Client: A glutamate interrupts a run of hydrophobic residues on one strand of my target, an OmpA family protein from Methylococcaceae.

The target sequence is: MVFLPFAAPSARNKRQPDKVLIEGHTDNVGSNSTHQGLSDRRAYAVWTALNDMGISSDRIRTRGYADAYPVAGNDTTAGRQLNRRVEIILSDANGNIVPR

My starting design, an 80-residue minibinder, is: MNFDEKREELEEILIRRAVRIIMKILGRLKKRNDNRRYRITITYNPDDDDRDDDDPDRDYYSFTVTFDDGITISISALLQ

The two are predicted to dock like this:
């Protein structure tokens, strides 16, 4: 169970509790199998940190996307740095996740 | 411990630290009655398969809080 400090309106217990989606990503350097494993491990490291802070595993989902969803060009150093990332997406008070 | 295991251990330590800072900042933003939805990005400095063990002082993380309307707050932390 995630204890989300951002959107846990306990006085209005009619809402679905907040959820967290964790998406791992790599740049395109190296093999595809390495990219998937690395993106999974990046997402899991964030999952572990949130769970240790008291957020229930029921409220946390992880996905590794390897290099499939770049946010910048992989042909530059700066672009690859932006692609080496984990995104943490917090649901709204109704449990809806912002679309990619 | 091999190279990939050392990298993962360091990344985990840095990720835990970064997540704590991010959650503290977001807690303060929520106190200011901010309804915005959040997408938080943690970026990694070393290339994914071009890590240089001889130059670890380039390891750092930056993180960005992105709002629905495109406003972004970015925070960088260096390991030095």
């Amino acid at each position: 169970m995630v204890f989300l400090p951002f959107a846990a309106p306990s006085a209005r217990n009619k809402r679905q509790p907040d959820k967290v989606l964790i998406e791992g990503h790599t740049d395109n350097v190296g093999s595809n199998s390495t990219h998937q494993g690395l993106s999974d491990r990046r997402a899991y490291a964030v999952w572990t940190a949130l769970n240790d802070m008291g957020i229930s595993s029921d409220r946390i989902r992880t996905r590794g996307y390897a290099d499939a969803y770049p946010v910048a060009g992989n042909d530059t150093t700066a672009g690859r740095q932006l692609n080496r990332r984990v995104e943490i997406i917090l649901s709204d008070a109704n449990g809806n996740i912002v679309p990619r | 411990m091999n190279f990939d295991e050392k990298r993962e251990e360091l990344e985990e330590i840095l990720i835990r630290r970064a997540v704590r800072i991010i959650m503290k900042i977001l807690g303060r933003l929520k106190k200011r009655n901010d309804n915005r939805r959040y997408r938080i990005t943690i970026t990694y400095n070393p290339d994914d398969d071009d890590r240089d063990d001889d130059d670890p002082d380039r390891d750092y993380y930056s993180f960005t809080v992105t709002f629905d309307d495109g406003i972004t707050i970015s925070i960088s932390a260096l390991l030095q």

How do they fit together?

Consultant: Every structure and binding effect here is inferred by computation, not measured. The binder's first strand pairs with the target backbone from R84 to L90, and binder R39 forms a salt bridge with that glutamate, E87. The binder's first helix lies against target A45, V46, A49, L50 and M53. Each round is compared with the parent sequence, meaning the best design so far.

Client: Are the swaps E11D, E12S and T43Y likely to harm binding?

Consultant: No, they are predicted to be neutral. On the binder's strand, tyrosine 43 rests against target L82 and R85, which threonine only grazes. Neither new helix residue holds a steady target contact. The parent sequence stays.

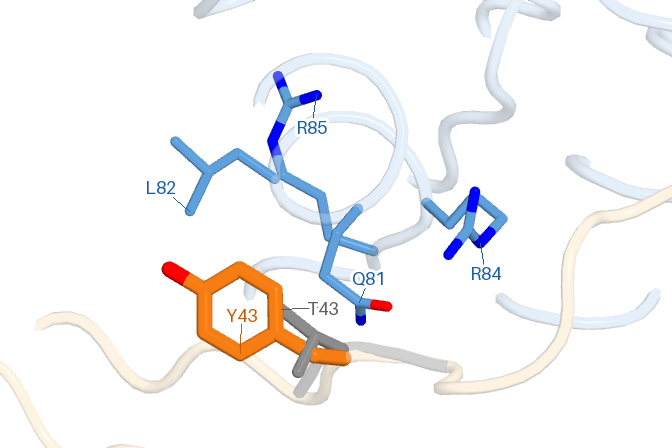
T43Y near target Q81, L82, R84 and R85, with the old side chain gray, the new one orange and target residues blue. Throughout, dashed lines are the polar contacts of just the one model drawn; the text follows the consensus of the predictions, so the two can differ.

Client: Does L26F undermine what the parent sequence does well?

Consultant: No, it keeps pace in the predictions. The larger ring on the helix keeps leucine's contact with target L90 and also reaches P17, but brings no clear benefit and is not kept.

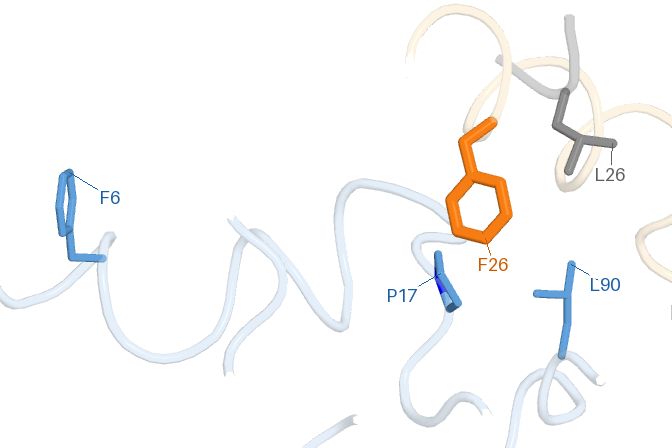
L26F with target F6, P17 and L90.

Client: Do V19T, P46Y and Y60E improve or worsen binding?

Consultant: Neither; the computed effect looks neutral. Threonine 19 keeps target A49 and L50 but loses V46, while the binder's loop backbone at 46 gains a hydrogen bond to target Q81. Binder R16 loses its salt bridge to target D52, and position 60 has no steady contact either way.

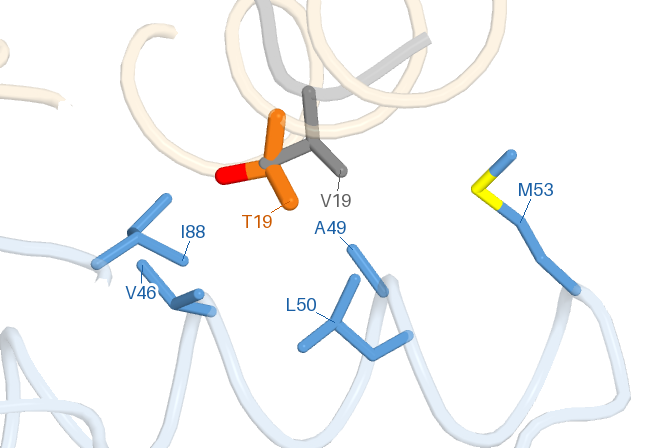
V19T among target V46, A49, L50 and M53.

Client: Does K30F strengthen or weaken the complex?

Consultant: It is predicted to do neither. Lysine at this helix position just brushes target F6, and phenylalanine finds no lasting partner. The starting design remains the parent sequence.

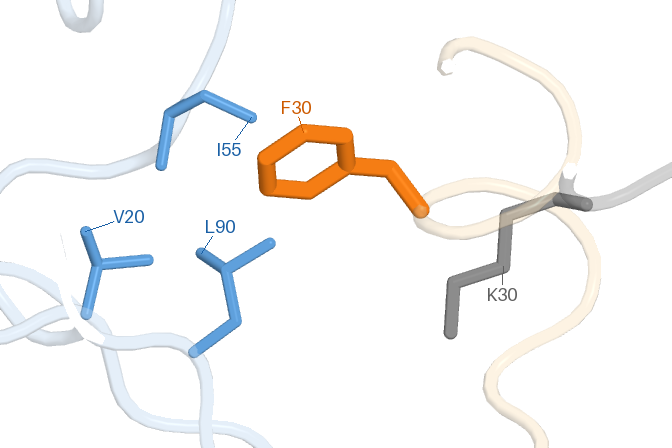
K30F, with the old binder laid onto the new pose, near target V20, I55 and L90.

Client: Could you check whether K30M gives the target a stronger partner?

Consultant: Yes, a stronger predicted partner, and it becomes the parent sequence. Methionine has no steady target contact either, though binder R37 gains a salt bridge with target D92. The local contacts don't explain why methionine helps where phenylalanine does not.

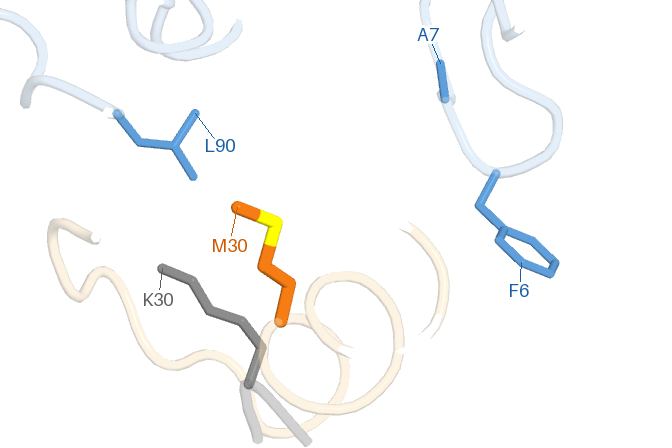
K30M with target F6, A7 and L90.

Client: Are Y38M, Y44F and P46R likely to be harmful?

Consultant: No, they are expected to be neutral, and are not carried forward. All three binder positions keep their backbone hydrogen bonds, 38 to target L90 and the others to target R84. Phenylalanine 44 covers the same residues as tyrosine, suggesting that the hydroxyl is dispensable.

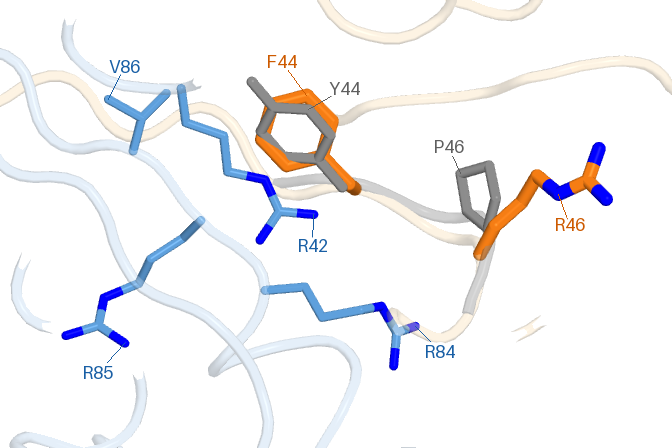
Y44F and P46R beside target R42, R84, R85 and V86.

Client: Do E8W, V19K and R39M undermine the parent sequence?

Consultant: Yes, predicted binding falls sharply, and the binder cannot be placed reliably. In the parent sequence, E8 and R39 form salt bridges with target R41 and E87, while V19 sits in a hydrophobic patch. Losing those bridges or burying a lysine could each be costly, but this round cannot separate them.

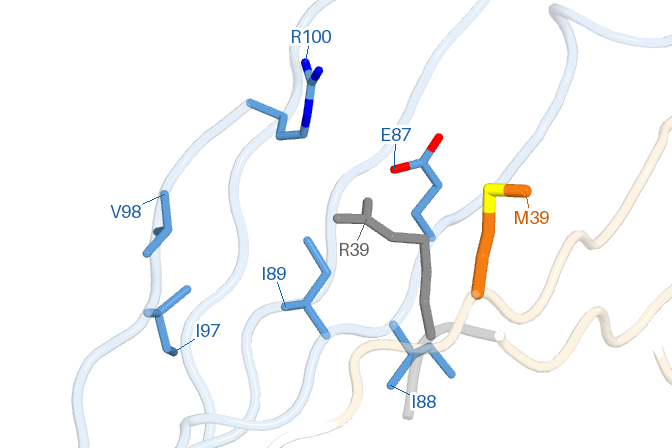
R39M with target E87, I89, V98 and R100.

Client: Can you tell me whether E8D, I40N and D48Q improve or worsen binding?

Consultant: They worsen it greatly in the prediction, leaving no trustworthy arrangement. Binder I40 pairs with the backbone of target I88, and polar asparagine may suit that hydrophobic stretch poorly. The other swaps alter the salt-bridge partners of target R41 and R42, so the cause is uncertain.

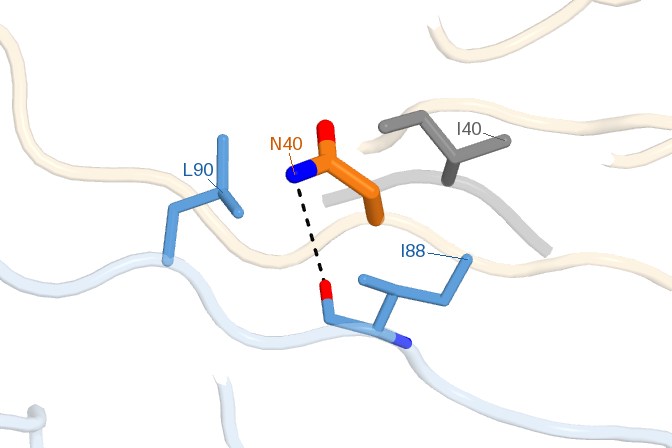
I40N beside target I88 and L90.

Client: Does L26M strengthen or weaken the complex?

Consultant: It weakens the modelled complex. Methionine touches target L90 just as leucine does, so the local contacts offer little explanation. Elsewhere, binder R37 loses its salt bridge with target D92, which may contribute.

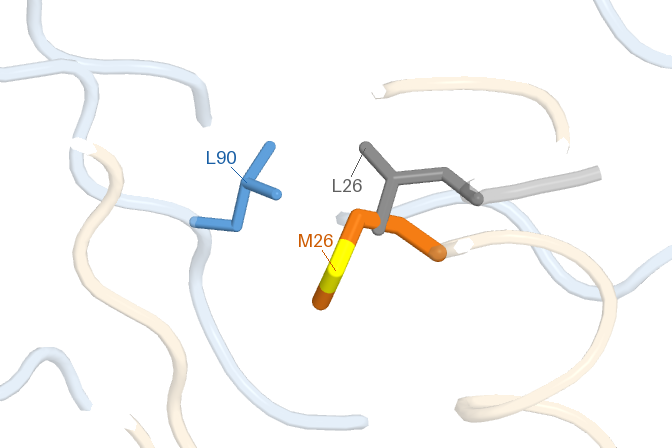
L26M next to target L90.

Client: Does I15F give the target a stronger partner?

Consultant: No, a much weaker one is predicted. Phenylalanine still meets target A45 and V46, but binder E8 loses target R41 and binder V19 loses target L50. The ring may be too bulky for the two helices to sit closely together.

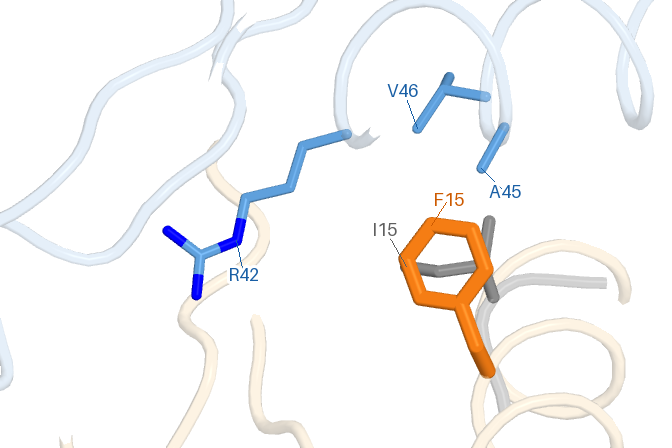
I15F against target R42, A45 and V46.

Client: Is D48S likely to harm binding?

Consultant: No, the prediction is neutral, and the parent sequence stands. This loop aspartate bridges to target R42 but also lies near the negative charge of target D27. Serine gives up both attraction and repulsion, which may cancel out.

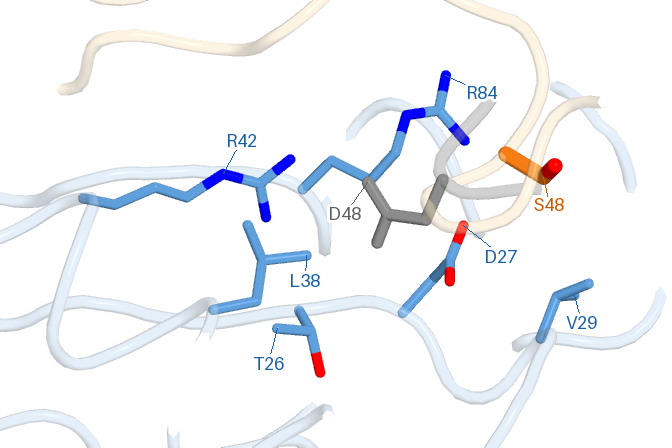
D48S near target D27, V29, R42 and R84.

Client: Do I22V, R39W and D49N undermine the existing fit?

Consultant: Yes, severely, with no dependable complex predicted. In the parent sequence, I22 hardly reaches target I88 and D49 leans on target V29, whereas R39 engages target E87, I89, V98 and R100. Losing arginine is a plausible cause, though it is not isolated here.

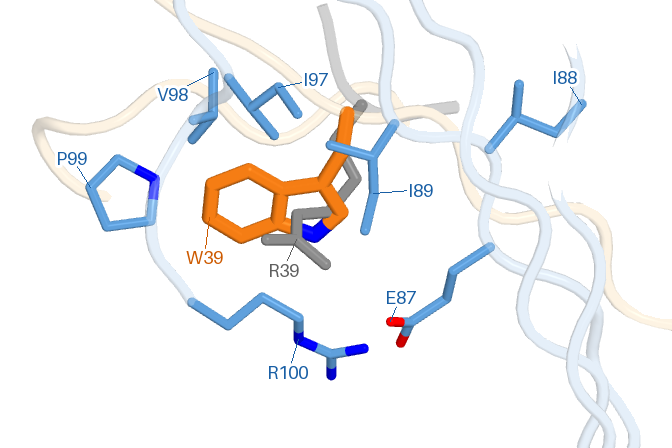
R39W with target E87, I89, V98 and R100.

Client: Does R39Q alone improve or worsen binding?

Consultant: It worsens predicted binding drastically, and this single swap leaves the binder's position uncertain. Glutamine can form hydrogen bonds, but is shorter and uncharged. I infer that this strand position needs arginine's reach and its charge opposite target E87.

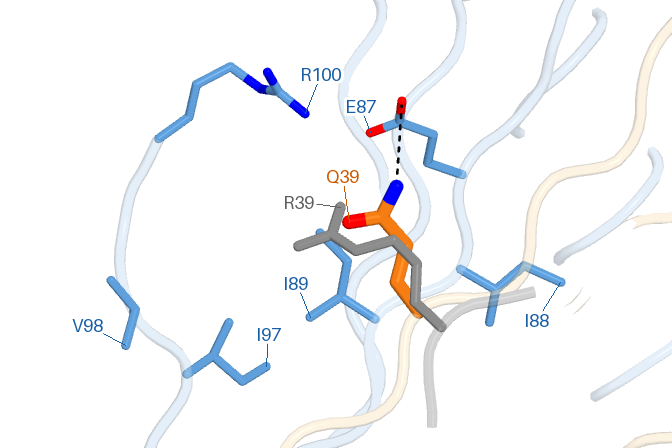
R39Q with target E87, I89, V98 and R100.

Client: Do L26Y, I40V and T43N strengthen or weaken the complex?

Consultant: They strengthen the computed complex, and all three join the parent sequence. Tyrosine 26 keeps target L90, adds R15, Q16 and P17, and hydrogen-bonds to the backbone of target S91, a bond that phenylalanine and methionine side chains cannot offer.

Valine 40 preserves the strand pairing, and asparagine 43 trades packing against target Q81 for hydrogen bonds to the backbone of Q81 and L82. The set gains even though binder E8 loses target R41, but no one swap can take the credit.

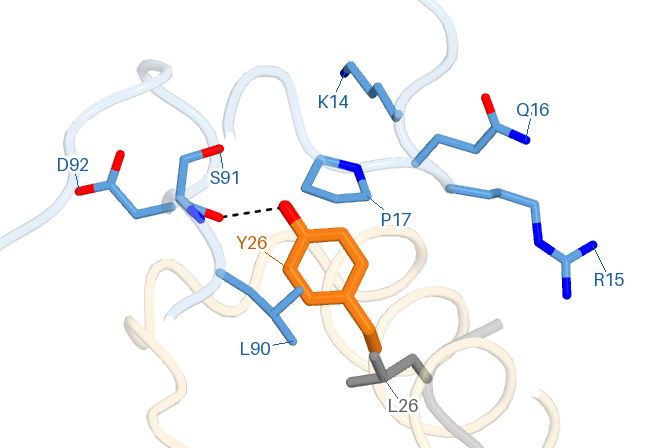
L26Y among target R15, Q16, P17, L90 and S91.

Client: Could you check whether V19T, G27Q and P46R make a stronger partner?

Consultant: They make a far weaker one, as modelled. Threonine 19 keeps target A49 and L50, glutamine 27 finds no stable contact, and the backbone at 46 bonds to target R84. Elsewhere, binder R39 loses its bridge to target E87, and binder Y26 and I42 lose packing against target R15 and V86. V19T and P46R each appear in neutral rounds, so suspicion falls on replacing the small helix glycine, although the parent sequence now differs.

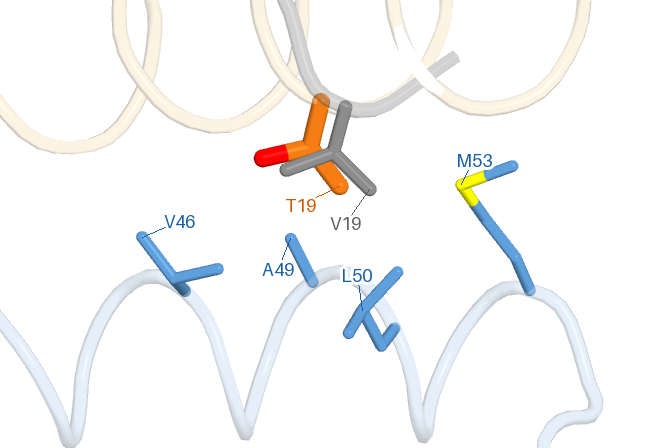
V19T facing target V46, A49, L50 and M53.

Client: Are R37G, Y44F and N45S likely to be harmful?

Consultant: No, they are predicted to be beneficial, and all are carried forward. In the binder's loops, glycine 37 largely releases target D92 and V98, and serine 45 loses asparagine's hydrogen bond to target Q81. Phenylalanine 44 keeps the ring's packing, and its backbone now bonds to Q81.

Along the helix, binder E11 gains a salt bridge to target R42, while binder R16 and M30 settle against target A49 and R15. Smaller loop residues may let the whole binder seat better, but their individual effects are unknown.

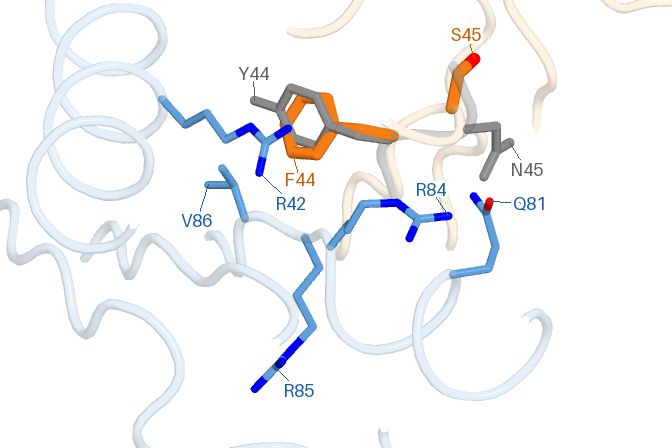
Y44F and N45S with target R42, Q81, R84, R85 and V86.

Client: Do Y38M, T41P and D49E undermine what this parent sequence does well?

Consultant: Yes, by a wide predicted margin. Methionine 38 keeps the backbone bond to target L90, but proline 41 loses threonine's contact with target R85, and glutamate 49 only skims target V29. Binder M23 also loses target L90, and binder M30 and K31 lose target R15. Proline generally fits strands poorly, making it a likely but unproven cause.

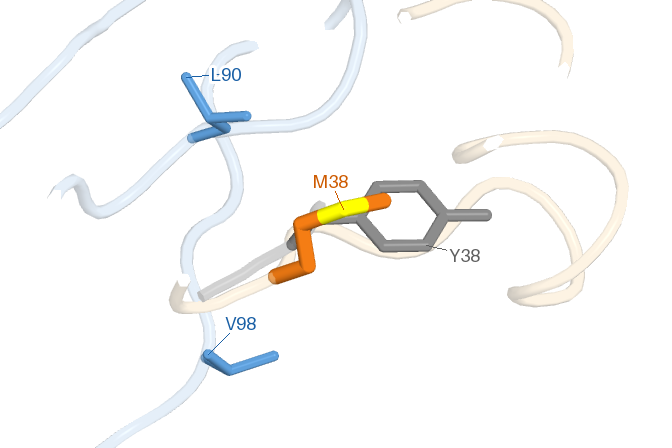
Y38M beside target L90 and V98.

Client: Do R36H, I42D and N43Y improve or worsen binding?

Consultant: They worsen it greatly in the prediction, which yields no reliable placement. Binder R36 makes only glancing contacts, but I42 pairs with target V86 and rests on target I88, so aspartate would probably put a charge among hydrophobic groups. Tyrosine 43 is tolerated in an earlier combination, though here it replaces an asparagine that hydrogen-bonds to the target.

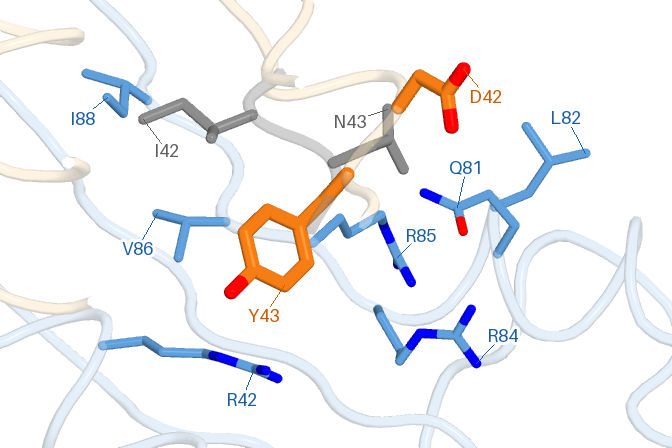
I42D and N43Y, with the variant laid onto the earlier design's pose, near target Q81, L82, V86 and I88.

Client: Which design is best overall?

Consultant: The one carrying L26Y, K30M, R37G, I40V, T43N, Y44F and N45S. It is predicted to bind far better than the start, with a confidently modelled interface.

Its sequence is: MNFDEKREELEEILIRRAVRIIMKIYGRLMKRNDNRGYRVTINFSPDDDDRDDDDPDRDYYSFTVTFDDGITISISALLQ

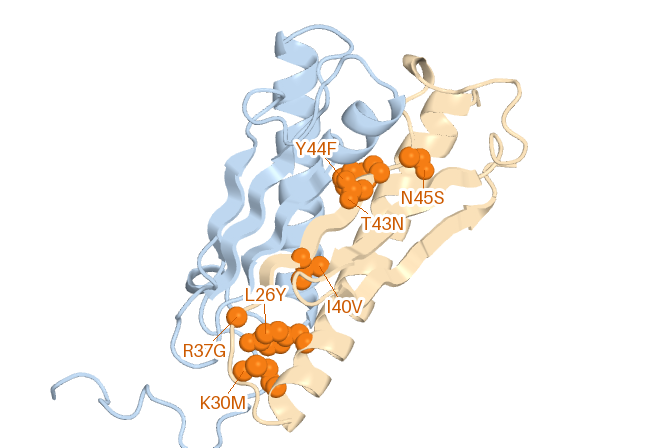
The whole final complex, with the target pale blue, the binder pale orange and side chains that differ from the start as orange spheres.

Client: What does this target want from a binder?

Consultant: The predictions favor a strand whose positions 38, 40, 42 and 44 pair with the backbone of target L90, I88, V86 and R84. The clearest side-chain preference is arginine at 39, opposite target E87. The best design also has branched hydrophobic residues at 40 and 42, asparagine at 43, an aromatic ring at 44 and small loop residues at 37 and 45, though that evidence comes from grouped swaps.

On the binder's helix, they favor isoleucine at 15, valine at 19 and methionine at 23 against the target's hydrophobic helix face, followed by tyrosine at 26 and methionine at 30 near target R15. They argue against replacing R39, against phenylalanine at 15 and against methionine at 26. More tentatively, they disfavor charge at 19 or 42, a polar residue at 40, proline at 41 and a larger residue at 27.